Mutations in a minibinder against a Parcubacteria HMA domain-containing protein

The target is an HMA domain-containing protein from the Parcubacteria group, and the sequence used may represent a single domain of it. The site is mostly helical, with hydrophobic side chains lying among lysines and other polar residues. The binder is a helical miniprotein of 91 residues. Every structure and binding outcome described here is computed, and none comes from experiment.

Target sequence: MFTPINIILDKKKENPNFRIFNIQKKCIECEKIIFQELGIDKVKVLNIKNNIITVSCQNKTILNEIQLRKKTILNKIKTNKGYNIKNIKTV

Starting binder: NPPSLEEVWDSIVDLIFLLLGLIASSKKMSKEDEMIKRELIRQLRAAMKMYAKMKGISKKELKKAIIRFLKEHIKNFPEDMVESILDEALQ

Here is the predicted structure of the unmutated complex.
Amino acid sequence: MFTPINIILDKKKENPNFRIFNIQKKCIECEKIIFQELGIDKVKVLNIKNNIITVSCQNKTILNEIQLRKKTILNKIKTNKGYNIKNIKTV
Amino acid sequence: NPPSLEEVWDSIVDLIFLLLGLIASSKKMSKEDEMIKRELIRQLRAAMKMYAKMKGISKKELKKAIIRFLKEHIKNFPEDMVESILDEALQ
């Protein structure tokens, strides 16, 4: 009898160092979804904390567009990745 | 049905983040951790071989592309650790 790798990895994911890398991966995934929605690749997802993503871009027009499309972006993140993001902060 | 180029790329990125998290989760790896690491490296090697073939690039070119991508997306990028992971997969 052996334990599946995914079950063993799920136990490890509570480690703080593991969580840091998992958050970074989630940021990359959210960046990709925002790119798919806007077609612009200059947006960075800086962090995810308390189910809120923080995004930055040098162009403020793009940040405004992200906020206008927030509901669509959050729905795509949920549908494609299963992440329940409550809000988008722009900086 | 074979995976798309994008799906193979996503698998490579996912596996690297799992390996980073596993390695960073403890100072000393258990037998369980070593078993998981070996399987994840095997999967990473297969995915990298597939991607390089599909894209028509060398393994060396793929390694550079992966490092460049992760450097752009990871704060405090652990370049030595990622390079070690990729070198092990390319053996």

Initially, the binder's first helix lies against target Phe21 and Ile28, with acidic side chains reaching Lys25 and Lys32. Its second helix covers target Ile5, Ile8 and Leu9, while its third helix and the following loop meet Phe21, Gln24, Ile28 and Glu31. All mutations are in the binder, and each variant is made from and compared with the running best, at first the starting design.

1. H73R changes a third-helix histidine that rests against target Ile28 and hydrogen-bonds to Glu31. The mutation makes predicted binding essentially no different and is not kept. Arginine retains the Ile28 contact but makes no bond to Glu31, while binder Met35 gains contact with target Phe2. These small changes may offset each other.

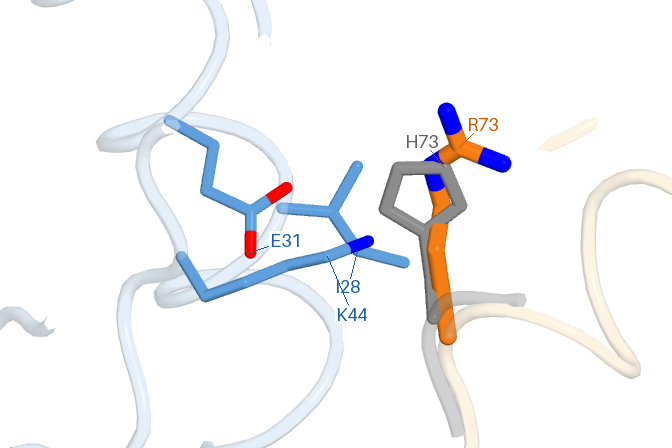
H73R beside target Ile28, Glu31 and Lys44, with the old side chain in gray, the new one in orange and target residues in blue. Throughout, dashed lines are the polar contacts of just the one model drawn; the text counts only contacts that most of the models share.

2. D10G/S25D/D33Q/I74Y replaces binder Asp10 and Asp33, which form salt bridges with target Lys32 and Lys12, Ser25, which touches and hydrogen-bonds to target Asn15, and Ile74, which grazes target Gln24. The predicted effect on binding is a large reduction, and the variant is discarded. No reliable complex emerges. Losing the acidic partners of the lysines and placing glycine in a helix are plausible causes, but the mutations cannot be separated.

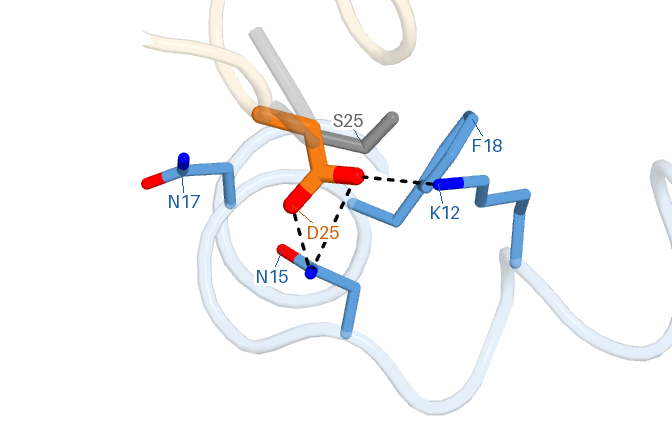
S25D with target Lys12, Asn15, Asn17 and Phe18.

3. E6S/I36L/H73N/I74V alters binder Glu6, paired with target Lys32, and Ile36, seated against target Ile5, Ile8 and Leu9. It also replaces His73, beside target Ile28 and Glu31, and Ile74, near Gln24. The computed verdict is a large loss, so the starting design stays. The binder's placement becomes uncertain. A lost charge pair and reshaped hydrophobic contacts could both contribute, with no single mutation identifiable as the cause.

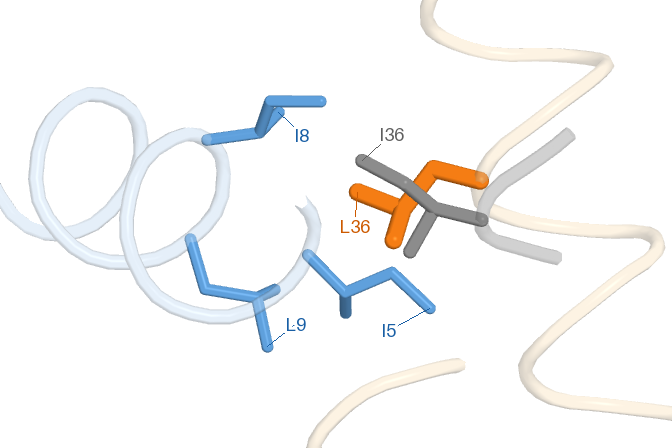
I36L with target Ile5, Ile8 and Leu9.

4. E6D/S25A/E32L/H73R changes binder Glu6, Ser25, Glu32 and His73, which contact target Lys32, Asn15, Ile8 and the Ile28/Glu31 pair, respectively. Relative to the running best, the variant is predicted to be a better binder, and all four mutations are carried forward. Asp6 keeps the salt bridge, Ala25 nestles among target Lys12, Asn15 and Phe18, Leu32 rests on Ile8, and Arg73 stays on Ile28 while pairing with Glu31. Binder Ala24 also gains packing against target Asn17, and binder Ser26 hydrogen-bonds to Lys12. Nonpolar side chains at 25 and 32 plausibly suit their neighbors better, but the gain belongs to the set, and H73R alone was neutral.

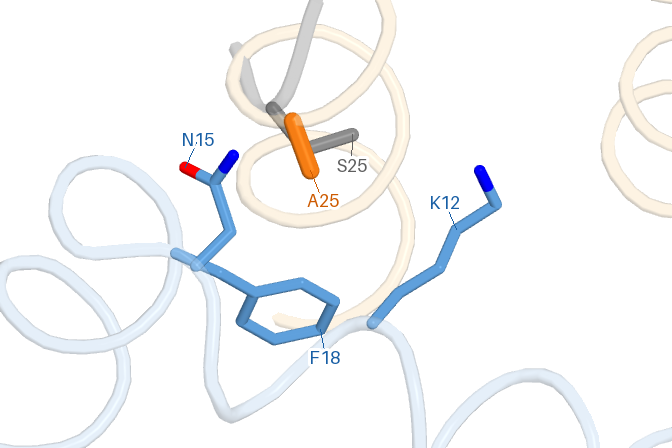
S25A with target Lys12, Asn15 and Phe18.

5. R73L replaces the arginine that lies on target Ile28 and pairs with Glu31. Following this mutation, the modelled complex is far less stable, and Arg73 stays. Leucine still touches Ile28, but the Glu31 salt bridge disappears, as does the one between binder Asp6 and target Lys32. Hydrophobic contact alone appears insufficient here, perhaps because the neighboring carboxylate favors a polar partner.

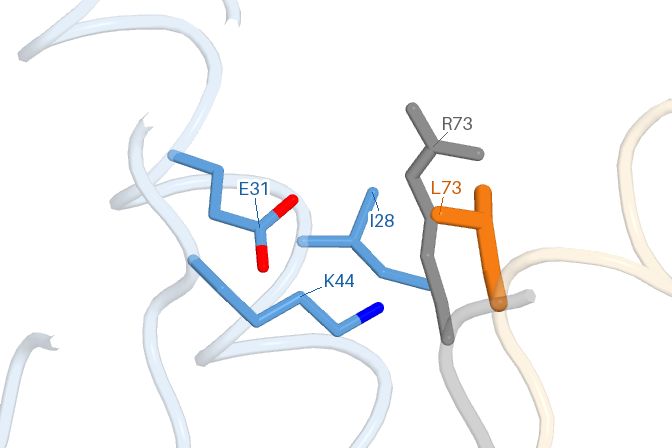
R73L with target Ile28, Glu31 and Lys44.

6. D10E lengthens a first-helix acid that forms a salt bridge with target Lys32. By the predictions, the mutation is of little consequence for binding, and it is not adopted. Glutamate keeps Lys32 and also reaches target Lys81. The added pairing may be worth little because exposed, flexible charges are already well solvated.

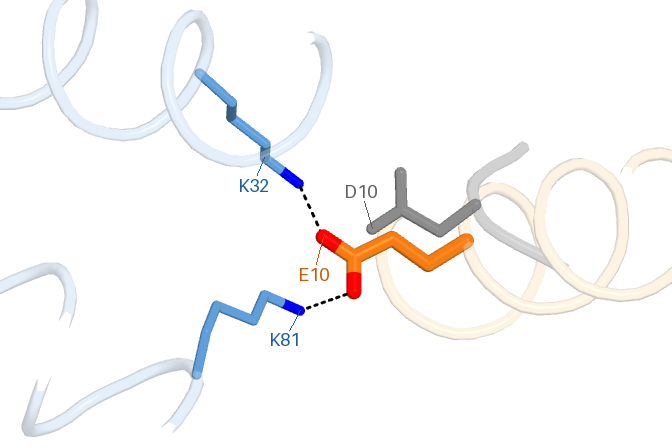
D10E with target Lys32 and Lys81.

7. A25W puts the largest side chain where alanine fits among target Lys12, Asn15 and Phe18, at the end of the binder's first helix. The mutation makes predicted binding much weaker and is rejected. The variant has no dependable docking position. A space that accepts serine or alanine is probably too tight for an indole ring.

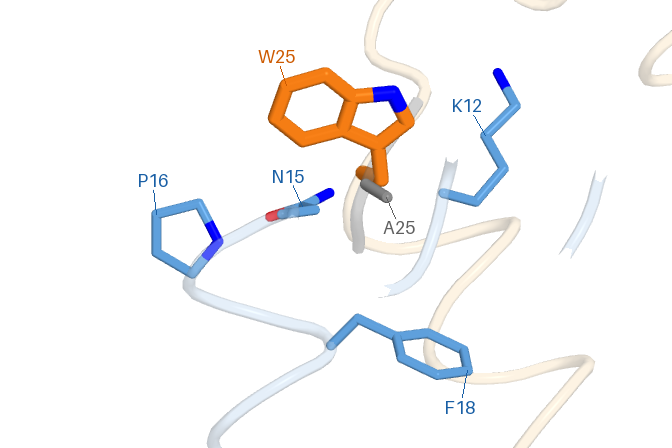
A25W with target Lys12, Asn15, Pro16 and Phe18.

8. E72H changes a third-helix glutamate that only brushes target Lys44. The computed effect on binding, judged against the running best, is neutral, and Glu72 remains. His72 forms a backbone hydrogen bond with Lys44. Such a bond need not depend on the side chain, and this peripheral position seems to contribute little.

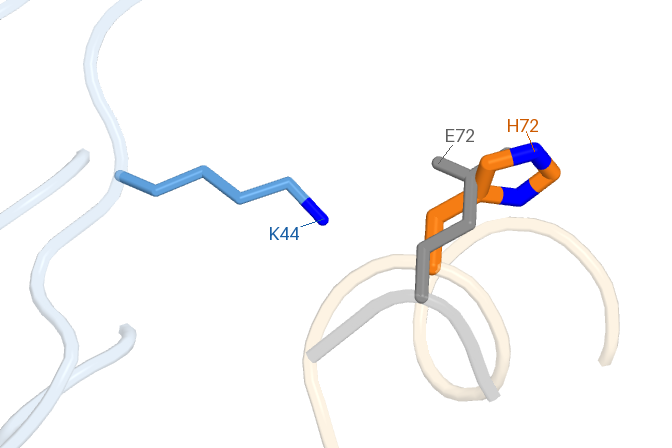
E72H with target Lys44.

9. L40A shortens a second-helix leucine that has no consistent contact with the target. The predicted verdict is a large loss, and the leucine is retained. The complex can no longer be modelled with confidence. Direct contacts do not explain this, although Leu40 may support the binder's own packing or fill space near target Ile5 and Leu9.

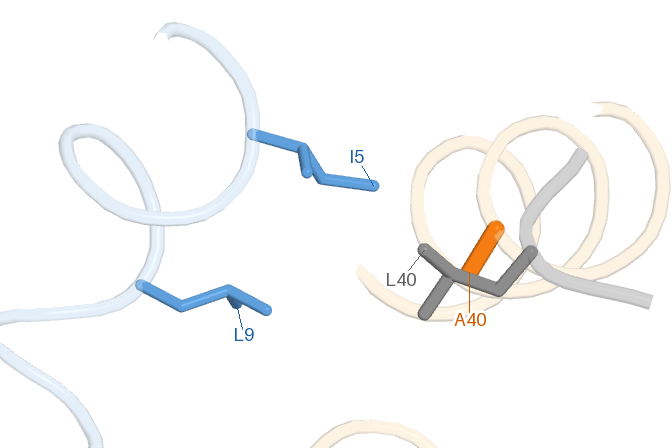
L40A with target Ile5 and Leu9.

10. I36V trims a second-helix isoleucine that, in the running best, touches target Ile5 and Ile8. The mutation is predicted to give a better binder of the target, and this variant becomes the running best. Although smaller, valine contacts target Leu9 as well as both isoleucines. Removing a methyl group probably lets the helix settle more closely against this hydrophobic patch.

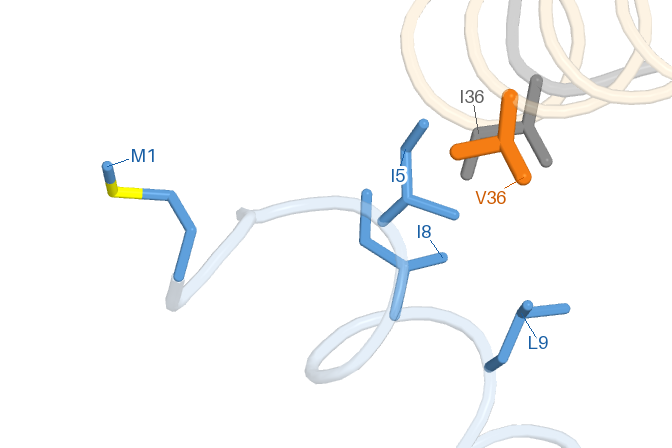
I36V with target Met1, Ile5, Ile8 and Leu9.

11. E39F replaces a second-helix glutamate lying against target Ile5. Following the mutation, the complex is predicted to be about equally stable, so Glu39 stays. Phenylalanine touches the same isoleucine and finds no further partner. At this edge of the patch, the aliphatic part of glutamate may already provide the useful contact.

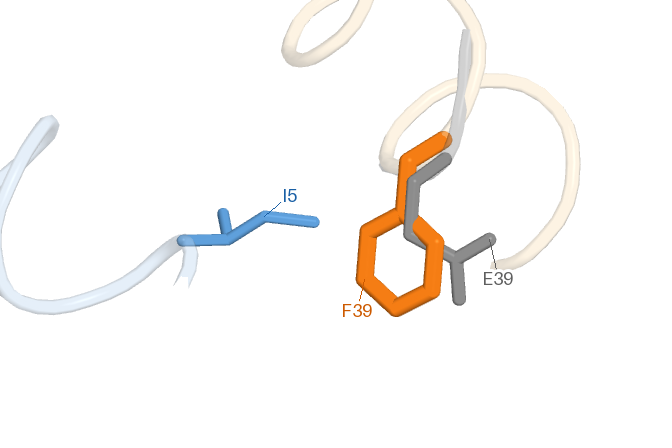
E39F with target Ile5.

12. R73H restores the original histidine in place of the arginine that contacts target Ile28 and pairs with Glu31. In the computed comparison, binding is largely unaffected, and arginine is kept. Histidine rests on Ile28 and hydrogen-bonds to Glu31, while binder Glu72 gains a backbone hydrogen bond with target Lys44. Together with variants 1 and 5, this suggests that either polar side chain serves where leucine does not.

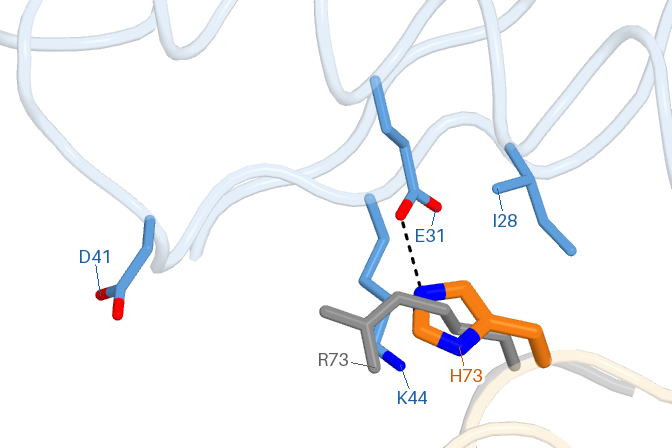
R73H with target Ile28, Glu31, Asp41 and Lys44.

13. K75Y changes a lysine in the loop after the third helix that makes only glancing contact with target Gln24. The mutation leaves predicted binding about the same and is not carried forward. Tyr75 makes a backbone hydrogen bond with Gln24. Lysine does the same in the starting design, so the ring apparently adds little.

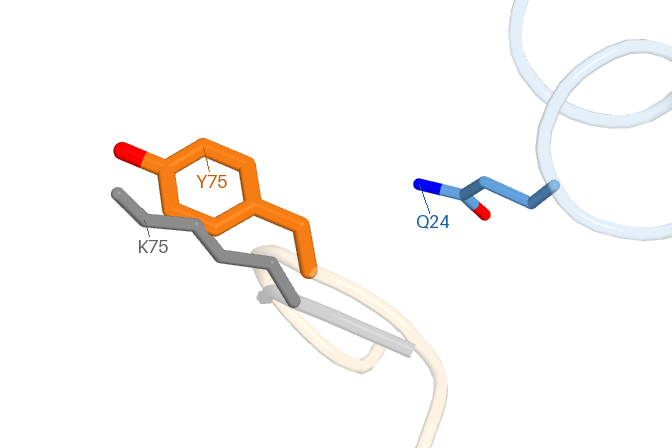
K75Y with target Gln24.

14. I74M replaces the adjacent loop residue, an isoleucine that now lies against target Gln24. The predicted effect on binding is an improvement, and Met74 joins the running best. Methionine keeps Gln24 and extends to target Phe21. Binder Lys75 gains a hydrogen bond to the backbone of target Leu46, while the salt bridge between binder Asp14 and target Lys25 is lost. The longer, unbranched side chain probably reaches aromatic surface that isoleucine cannot.

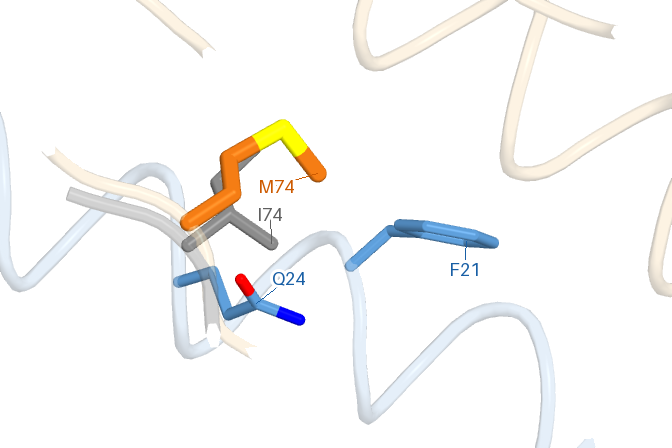
I74M with target Phe21 and Gln24.

15. S26Y changes a serine, in the loop after the first helix, that hydrogen-bonds to target Lys12. The computed verdict is a large loss, and serine stays. Tyrosine leans on Lys12 without the hydrogen bond. Binder Ala24 loses its packing and backbone bond with target Asn17, and binder Ala25 loses Lys12. Binder Asp14 regains target Lys25 and binder Leu18 meets target Phe18, evidently without compensating. The ring probably pushes the end of the helix out of place.

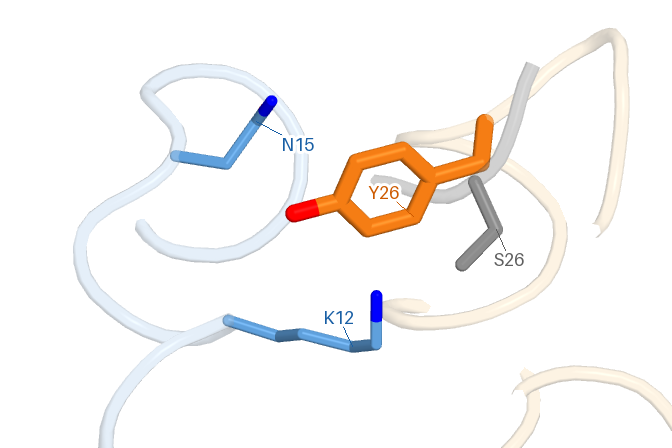
S26Y with target Lys12 and Asn15.

16. A24S adds a hydroxyl to a first-helix alanine that touches target Asn17 and Phe21 and makes a backbone hydrogen bond with Asn17. The variant is predicted to be a roughly equivalent binder, and Ala24 is retained. Serine keeps the backbone bond and the Phe21 contact, losing only the packing against Asn17. Either small side chain appears to fit.

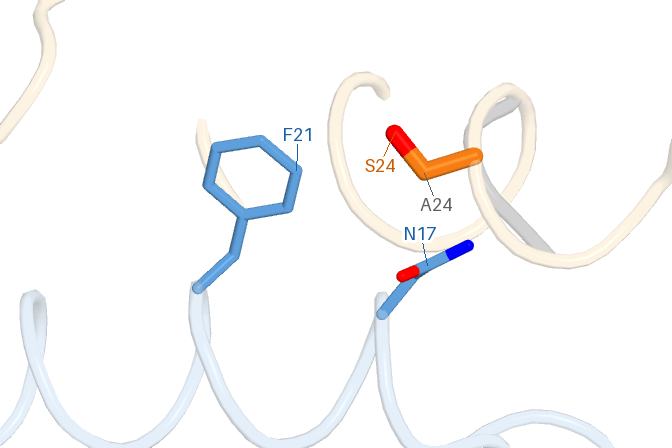
A24S with target Asn17 and Phe21.

17. D10S/F17Y/L18H/L22Y alters the binder's first helix. Asp10 pairs with target Lys32, Phe17 lies among target Phe21, Gln24, Lys25 and Ile28, and Leu18 and Leu22 touch target Leu9 and Lys12, respectively. Following these mutations, the modelled complex is far less stable, and none is kept. No trustworthy binding arrangement is found. Polar groups entering hydrophobic contacts and the loss of a salt bridge are likely factors, though their shares are unknown.

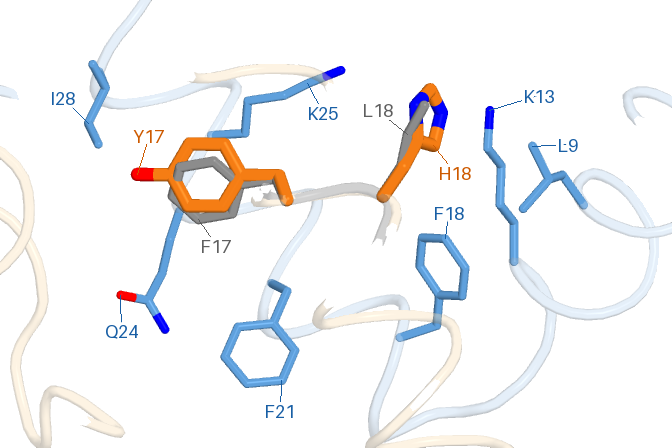
F17Y and L18H, overlaid on the earlier design's pose, with target Leu9, Phe18, Phe21, Gln24, Lys25 and Ile28.

18. L20Y enlarges a first-helix leucine that rests against target Phe21. By the predictions, the mutation is a large loss for binding, and Leu20 stays. The binder's position on the target is left unresolved. Binder Phe17, Ala24, Met74 and Pro78 already surround Phe21, so a rigid ring with a hydroxyl may have no room.

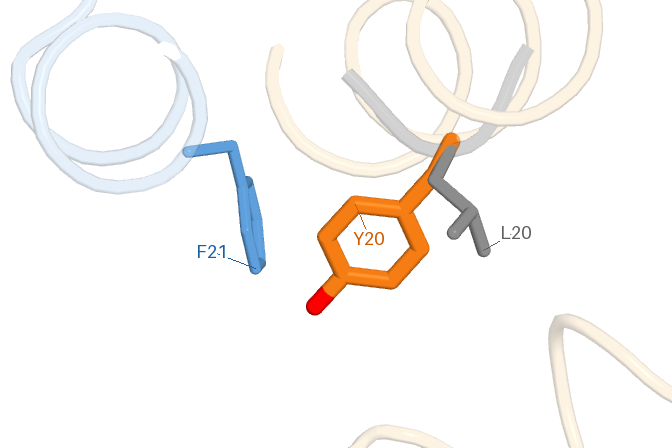
L20Y with target Phe21.

The best design overall is variant 14, which carries E6D/S25A/E32L/I36V/H73R/I74M. It is predicted to bind far better than the starting design, and its interface is modelled with confidence.

Final binder: NPPSLDEVWDSIVDLIFLLLGLIAASKKMSKLDEMVKRELIRQLRAAMKMYAKMKGISKKELKKAIIRFLKERMKNFPEDMVESILDEALQ

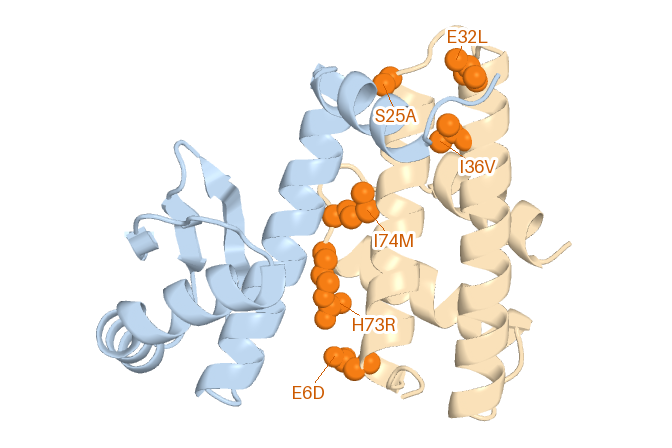
The final complex, with the target in pale blue, the binder in pale orange and the side chains that differ from the start as orange spheres.

The predictions favor closely fitted nonpolar side chains over two regions of this target. Around target Phe21, Gln24 and Ile28, the binder supplies Phe17, Leu20, Phe69, Pro78 and a flexible methionine at 74. Over target Ile5, Ile8 and Leu9, it supplies Leu18, Leu32 and Leu40, with valine preferred to isoleucine at 36. Near target Lys12, Asn15 and Asn17, small residues are favored, namely alanine or serine at binder position 24, alanine at 25 and a hydrogen-bonding serine at 26.

Around these regions, the favored design keeps acids at binder positions 6 and 10 for target Lys32 and at 33 for target Lys12, although their removal was only tested alongside other mutations. Binder position 73 suits arginine or histidine, which can cover target Ile28 while offering a polar group near Glu31, even though the final model lacks that salt bridge. The predictions argue against large aromatic residues at binder positions 20, 25 and 26, leucine at 73 and alanine at 40. The substitutions tried at 39, 72 and 75, like the longer acid at 10, bring no predicted benefit.